# Designing a nanobody against a DUF4242 domain-containing protein

The target, a DUF4242 domain-containing protein from Chloroflexota: MPKFIDYHPQMPQMPPETVGQMKEMIESGAPNSFGATALNIFMGADGSGYCLSEGPDAESIIKSHDAGGVPLDKDHITEVNSLV

The starting nanobody, numbered sequentially along its chain: QVQLQESGGGLVQAGGSLRLSCAASGGTFSNYNMAWFRQAPGKAREFAAGISSTGSYTDYEDSVKGRFTISRDNAKNTMYLQMNSLKPEDTAVYYCAARHPFFPADLRSESSYAYWGKGTQVTVSS

Predicted structure:
Amino acid sequence: MPKFIDYHPQMPQMPPETVGQMKEMIESGAPNSFGATALNIFMGADGSGYCLSEGPDAESIIKSHDAGGVPLDKDHITEVNSLV
Amino acid sequence: QVQLQESGGGLVQAGGSLRLSCAASGGTFSNYNMAWFRQAPGKAREFAAGISSTGSYTDYEDSVKGRFTISRDNAKNTMYLQMNSLKPEDTAVYYCAARHPFFPADLRSESSYAYWGKGTQVTVSS
């Protein structure tokens, strides 16, 4: 399954209950209706964020972000593979 | 904590229309993805329609496509469901639901929604 990393210059504020829901969904590994799953979400100290995900293609990841209310610029997503 | 209150339910004849409202308080409404779920007697609660926090993305269950329209007015902290061409099988308790934005999400997953209204009954008579 292709993996992607994407960049958000500004991530929405995440209250503790939302962080808990995201953790549960990541741990389940269940794909959404676009076939995408999150592997991890990283917050920058400056309010930015990075998402690591799997999905059939970049478009599925972009649609997942739009549906999630965290729109993603198509120029801020890159297909990646683990070096280690 | 956001609190949600549905209104606009009632009894309507088949072919008629209803407009449901979901008023939100106690949070910043523009930060929430919103959805309508419905539960018919003896059945599991199911997704009917959803809308992203900005309104740029909407999704509908196939059985309501073309008949229901979800919308939101962030200035009024309210989400709406316009239900046209109603059928007896649309009879259900309709719940509004809300969650903060997160990835990876779609609007359909019931378990992704943290905040729920008490529901409003819609009854469609034949």

Every structure and binding outcome here is a computer prediction, not a measurement.

## Step 1: A105Y

Q: In the binder's CDR3, A105 hydrogen-bonds through its backbone to target N32. What does tyrosine do here?

A: Predicted binding stays about the same, so the starting design remains the incumbent. Y105 packs against target M25, but the N32 bond goes, as do binder F102's contact with M25 and binder H100's with T18. Gain and losses seem to cancel.

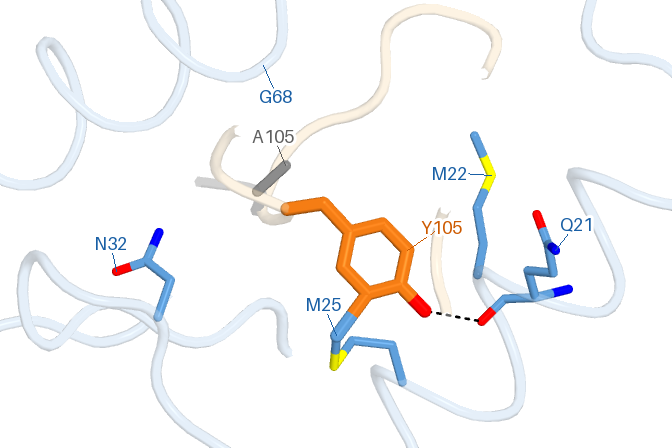
A105Y near target M25 and N32, with the old side chain gray, the new one orange and target residues blue. The close-ups each come from a single predicted structure, whose polar contacts are dashed; the text follows the consensus of the predictions, so the two can differ.

## Step 2: S52K, S111T, S112Y

Q: Binder S52, in CDR2, grazes target D66 and A67. In CDR3, S111 grazes target Q21 and S112 makes a backbone hydrogen bond to it. What if all three grow?

A: The calculation disfavors the trio, and the incumbent stays. No reliable pose emerges. Crowding is plausible, but no single change can be blamed.

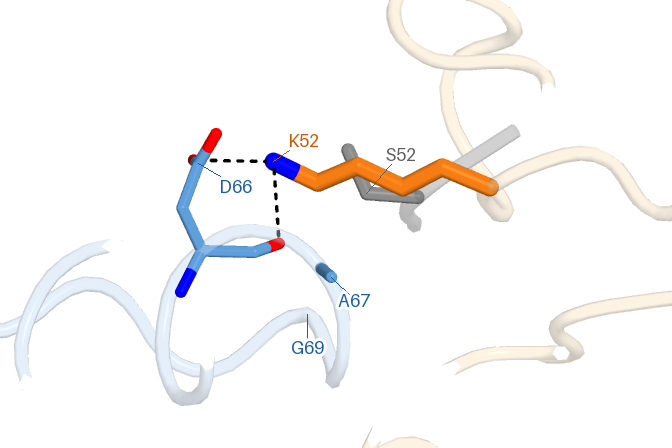
S52K beside target D66, A67 and G69.

## Step 3: H100T

Q: H100, in the binder's CDR3, rests against target P15 and T18. How does a smaller polar residue fare?

A: The modelled interaction is essentially unchanged, and the change is dropped. T100 keeps P15 and hydrogen-bonds to T18, while binder R99 bonds to the backbone of target A67. Lost contacts with target G69, Q21 and E17 probably offset this.

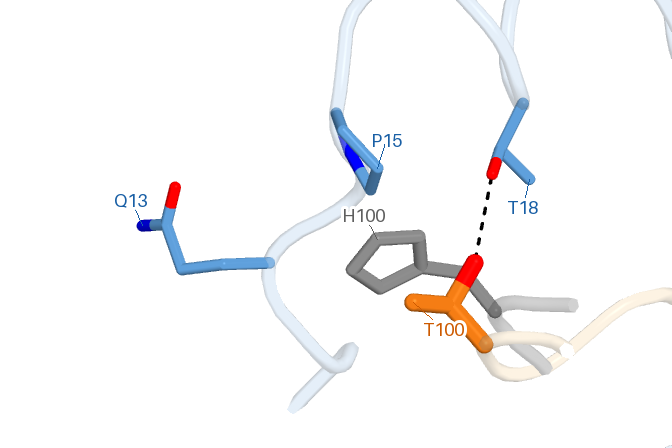
H100T with target Q13, P15 and T18.

## Step 4: S53A

Q: The binder's S53, in CDR2, only brushes target G69. Does its hydroxyl matter?

A: The calculation shows no real preference, so serine stays. A53 has no lasting target contact, and CDR3 loses packing on target T18 and T37. This hydroxyl apparently contributes little.

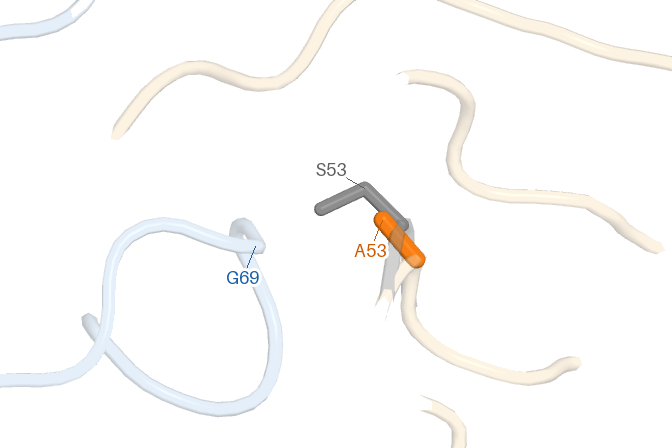
Binder S53A near target G69.

## Step 5: N33Q, D106T

Q: Binder N33, in CDR1, hydrogen-bonds to the backbone of target A67 and G68. Binder D106 lies against target N32, S33 and F34, hydrogen-bonding to S33. What follows from changing both?

A: The pair is predicted to weaken binding and is discarded. The binder cannot be placed with confidence. Hydrogen bonds need precise geometry, so either a longer amide or a missing carboxylate could be responsible.

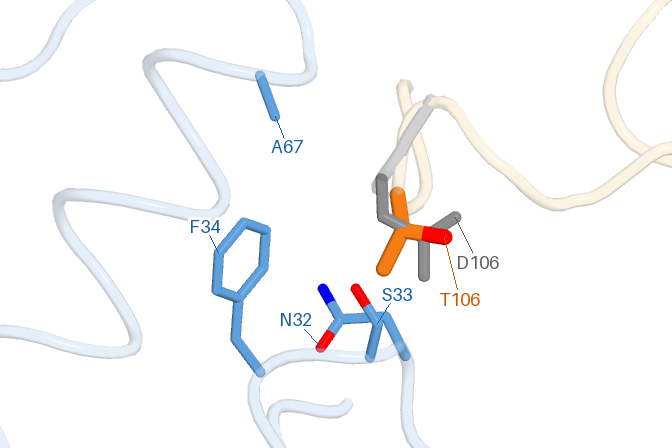
D106T, overlaid on the incumbent's pose, with target N32, S33 and F34.

## Step 6: S52F, S112R

Q: Binder S52 sits lightly by target D66 and A67, and binder S112 bonds through its backbone to target Q21. What about an aromatic ring and a long cation?

A: The modelled interface deteriorates, and the incumbent holds. Again the pose is uncertain. As in step 2, both serines become much larger, so one or both sites may lack room.

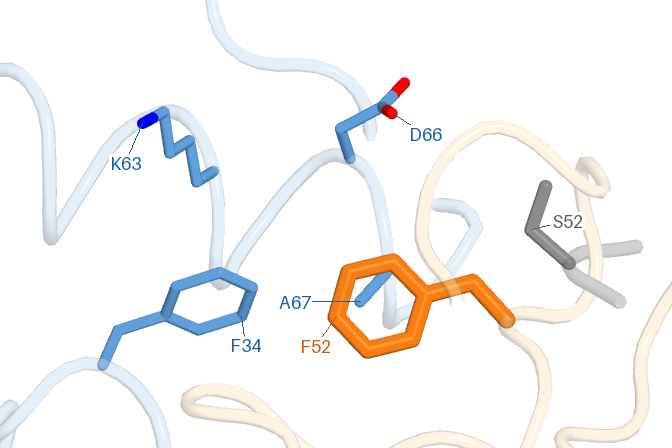
S52F among target F34, K63, D66 and A67.

## Step 7: F103N, L107I

Q: Binder F103, in CDR3, packs against target strand residues A38, C51 and S53 and helix residues I61, S64 and H65. Binder L107 skims target A67. How do asparagine and isoleucine do?

A: They are disfavored by the calculation and set aside. No dependable complex forms. Putting a polar amide in a largely hydrophobic pocket is the likelier cause, though it is not tested alone.

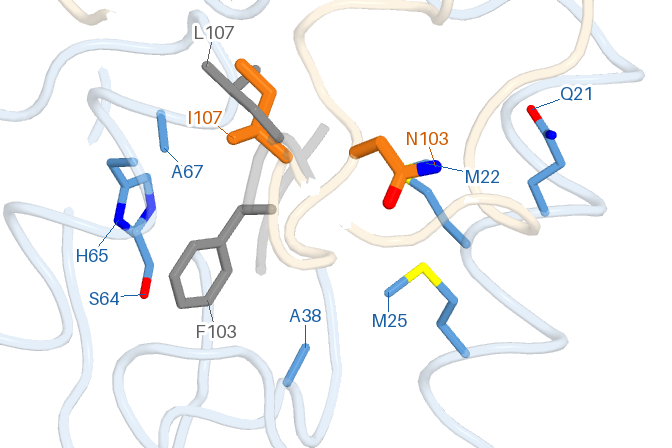
F103N and L107I, overlaid on the incumbent's pose, near target A38, S64, H65 and A67.

## Step 8: S53A, A105Y

Q: Binder S53 brushes target G69, and the backbone of binder A105 bonds to target N32. What happens when their earlier changes are combined?

A: Predicted binding holds level, and neither is kept. A53 makes no stable contact and Y105 again reaches target M25, while contacts with target N32, T18, T37 and Q21 lapse. This looks like another even trade.

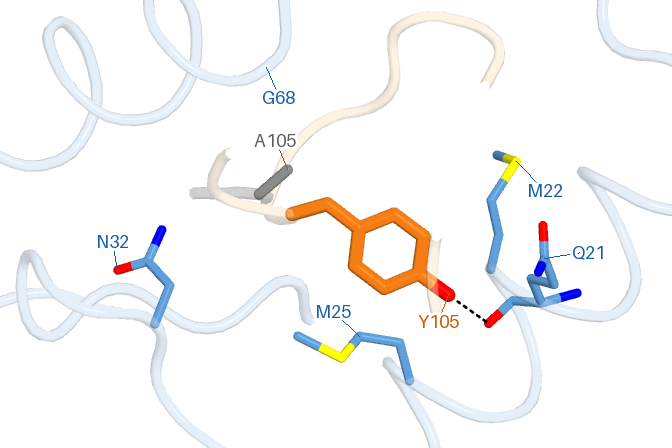
A105Y with target M22, M25 and N32.

## Step 9: D106T, S112R

Q: Binder D106 grips the target's N32 to F34 loop, and binder S112 hydrogen-bonds to target Q21. What does this pairing bring?

A: The modelled interaction gets weaker, so the incumbent stands. No convincing pose is found. Each change has now appeared in two disfavored variants, which casts suspicion on both without isolating either.

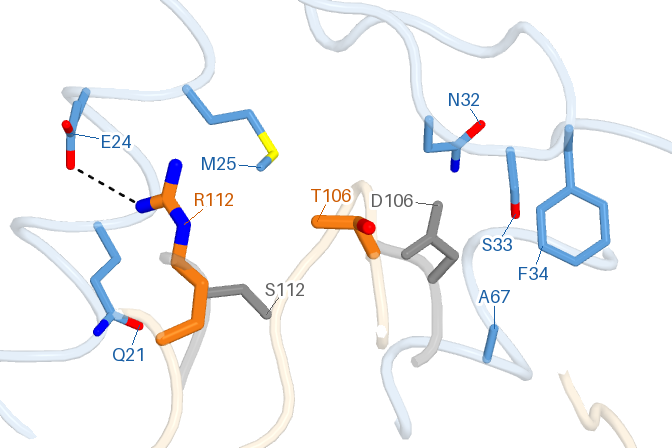
D106T and S112R near target Q21, N32, S33 and F34.

## Step 10: S52R, Y57E

Q: In the binder's CDR2, S52 grazes target D66 and A67, while Y57 packs on those and on F34. What if both become charged?

A: Binding is predicted to weaken, and the pair is dropped. The model settles on no clear arrangement. Glutamate removes a ring and may repel target D66, while arginine may be too bulky.

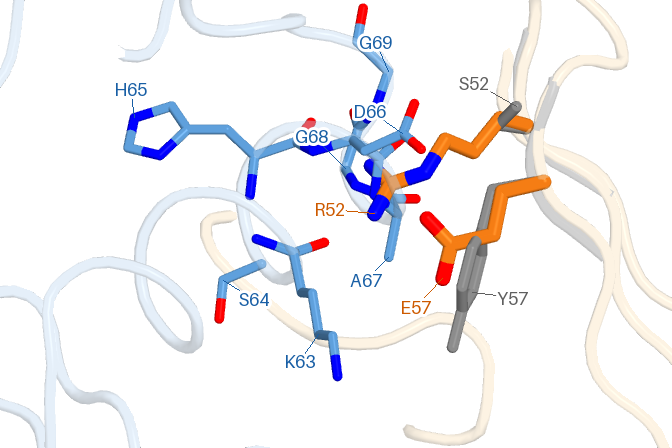
Y57E and S52R, overlaid on the incumbent's pose, beside target D66, A67 and G69.

## Step 11: Y57F, F103P

Q: Binder Y57 covers target F34, D66 and A67, and binder F103 fills the pocket between the target's strands and the helix carrying H65. What do phenylalanine and proline make of these sites?

A: The modelled interface improves, and this becomes the incumbent. F57 keeps F34 and A67. P103 retains A38 and otherwise switches to target M22, M25 and I41. Binder H100 moves from P15 to P12 and M22, binder P101 moves from G69 to V70, and binder N33 loses its bond to A67. Proline may stiffen CDR3 into a better fit, but the two changes share the credit.

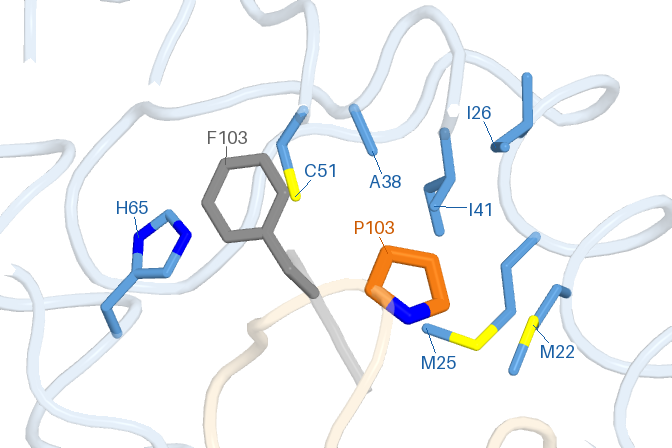
F103P among target M22, M25, A38 and I41.

## Step 12: S52T

Q: Binder S52 now lightly touches target D66, A67 and G69. What does an extra methyl group do?

A: It is predicted to strengthen binding and is carried forward. T52 packs on target G69, although binder P104 loses target S64. Threonine probably fills a small gap where lysine, phenylalanine and arginine, each tried alongside other changes, may not fit.

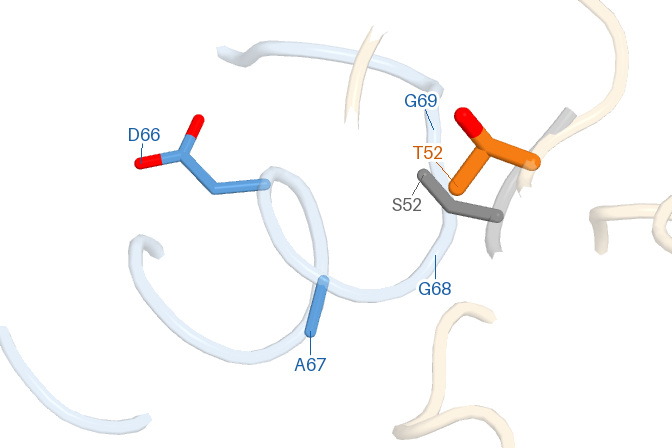
S52T beside target D66, A67, G68 and G69.

## Step 13: P104Y

Q: P104, in the binder's CDR3, rests on target H65 and V70. How does a large aromatic residue fare?

A: The calculation disfavors it, leaving the incumbent in place. The pose shifts. Y104 packs on target M25, A38, I41, C51, S53, S64 and H65, and hydrogen-bonds to D6, S53, N32 and S64. CDR2 gains packing, and binder H100 trades P12 and M22 for P15, while binder F102 loses H8. Such rich contacts do not explain the result.

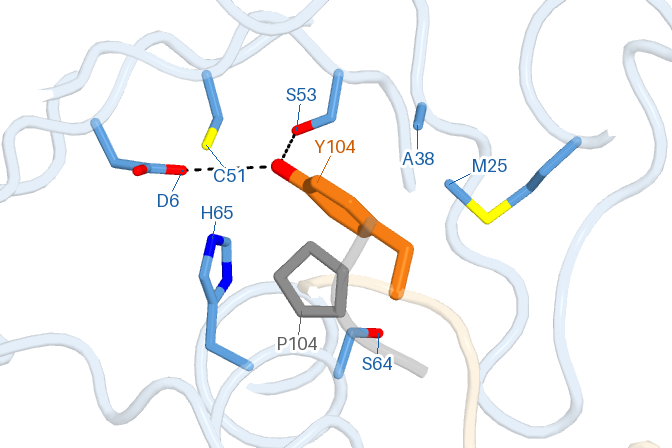
P104Y with target D6, M25, A38, S53 and H65.

## Step 14: R99L, P104Y

Q: Binder R99, in CDR3, just reaches target M25, and binder P104 still rests on target H65 and V70. What if leucine accompanies the tyrosine?

A: The modelled interaction gets stronger, and both changes join the incumbent. In a shifted pose, Y104 packs on target M25, A36, A38, S64 and H65 and hydrogen-bonds to target S53. Binder H100 gives up P12, M14 and T18 for P15, while binder F57 gains D66 and binder P101 gains G69.

Only R99L separates this from step 13, yet L99 merely grazes target Q21. Its effect is probably indirect, perhaps letting CDR3 settle around the tyrosine.

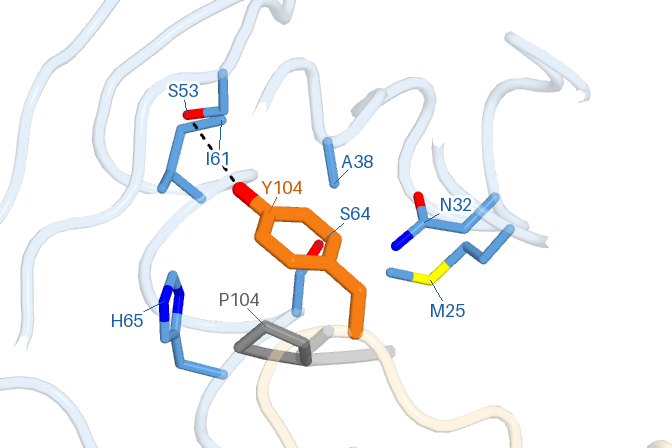
P104Y with target M25, A38, S53, S64 and H65.

## Step 15: F102L

Q: Binder F102, in CDR3, spreads across target M14 and helix residues T18, Q21, M22 and M25, and shares a backbone hydrogen bond with G68. Can leucine do the same job?

A: The modelled interface deteriorates sharply, so phenylalanine stays. L102 keeps M14, T18, M22 and the backbone bond but loses Q21 and M25. Elsewhere, binder A105 leaves G68 and binder Y104 gains C51. The broad ring seems necessary to span this methionine-rich surface.

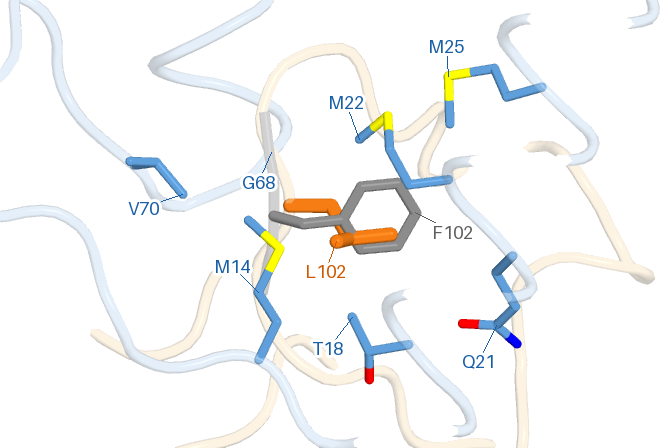
F102L against target M14, T18, Q21, M22 and M25.

## Step 16: S53T, F57P

Q: Binder S53 brushes target G69, and binder F57 packs on target D66 and A67. What comes of threonine and proline?

A: Weaker binding is predicted, and neither is adopted. T53 still only brushes G69, while P57 keeps D66 but loses A67. The missing ring, or proline's constraint on the backbone, is the likelier cause.

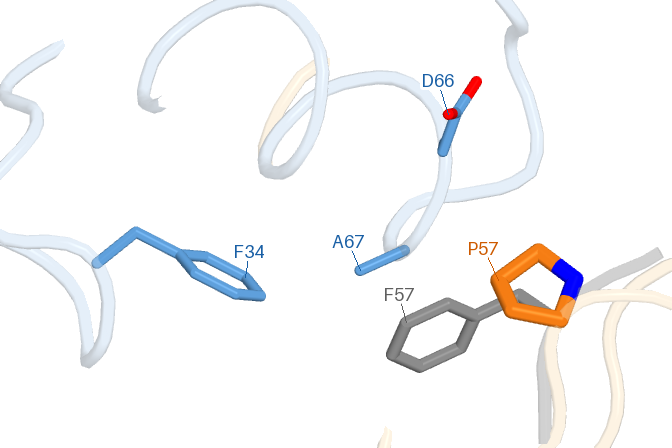
F57P near target F34, D66 and A67.

## Step 17: N33Y, P103L, Y104S

Q: Binder N33 bonds to the backbone of target G68. Binder P103 now nestles among target M11, I41, C51, H65 and V70, and binder Y104 fills the neighboring pocket, bonding to target S53. What if all three are replaced?

A: The calculation strongly disfavors this, and the incumbent remains. No trustworthy pose results. Shrinking the tyrosine could leave a cavity, but the lost amide or proline may matter as much.

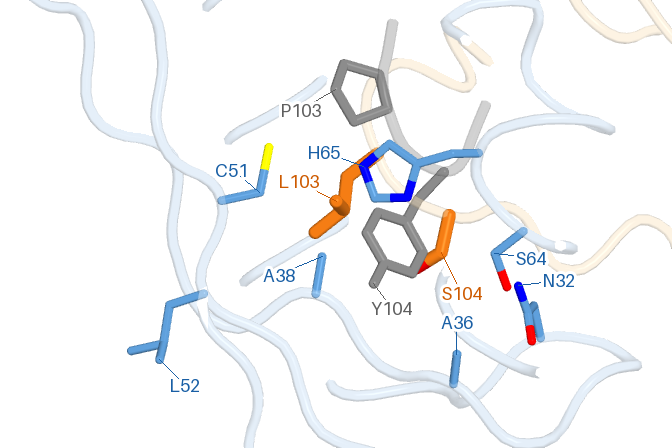
P103L and Y104S near target A38, C51, S64 and H65.

## Step 18: F57W, L107I, S109R

Q: Binder F57 lies on target D66 and A67. In CDR3, L107 skims target A67 and S109 has no lasting contact. How do tryptophan, isoleucine and arginine fare?

A: Together they are favored by the calculation and are kept. W57 covers target F34 as well as D66 and A67, while I107 and R109 stay as peripheral as their predecessors. The wider ring is the plausible contributor, though it is not isolated.

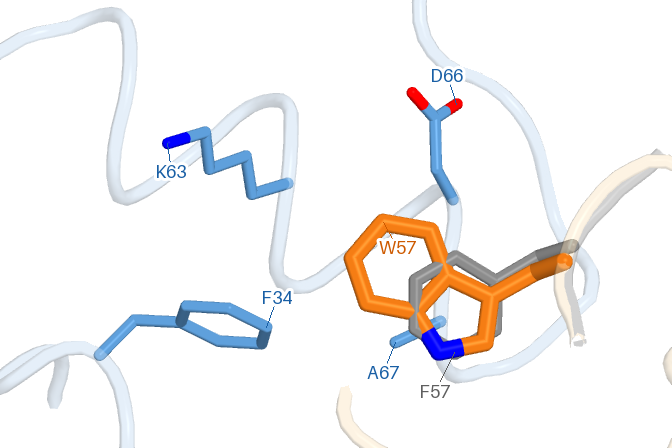
F57W with target F34, K63, D66 and A67.

## What this target wants

The best design comes from step 18. It carries S52T, Y57W, R99L, F103P, P104Y, L107I and S109R, and is predicted to bind far more strongly than the start, with a confidently modelled interface.

Its sequence: QVQLQESGGGLVQAGGSLRLSCAASGGTFSNYNMAWFRQAPGKAREFAAGITSTGSWTDYEDSVKGRFTISRDNAKNTMYLQMNSLKPEDTAVYYCAALHPFPYADIRRESSYAYWGKGTQVTVSS

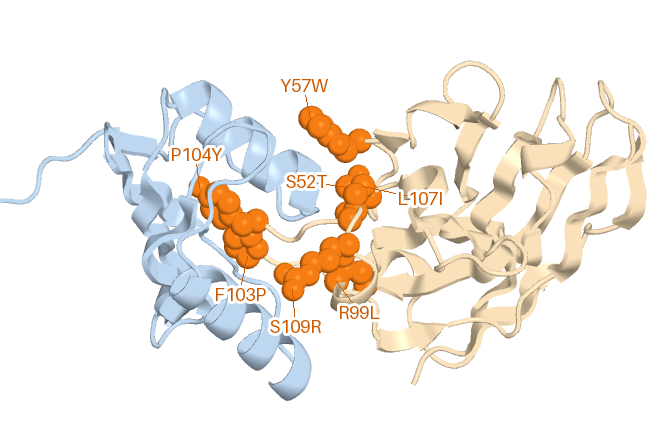
The final complex, with the target pale blue, the binder pale orange and side chains that differ from the start as orange spheres.

The predictions favor a hydrophobic CDR3 tip. Binder position 102 wants a broad aromatic ring across target M14, T18, Q21, M22 and M25. A compact proline at 103 fits among target M11, I41, C51, H65 and V70. Tyrosine at 104 packs on target M25, A38, S64 and H65 and bonds to target S53, but is favored only together with leucine at 99.

In CDR2, the predictions favor a small threonine at 52 against target A67 and G69, and an aromatic residue at 57 over target F34, D66 and A67. Around the rim, binder N33 bonds to the backbone of target G68, and the backbones of binder S111 and S112 bond to target Q21.

The clearest thing to avoid is trading the ring at 102 for leucine. Bulky residues at 52 or 112, glutamate or proline at 57, asparagine at 103, serine at 104 and replacements of N33 or D106 also belong to variants the calculation disfavors, though always in combination with other changes.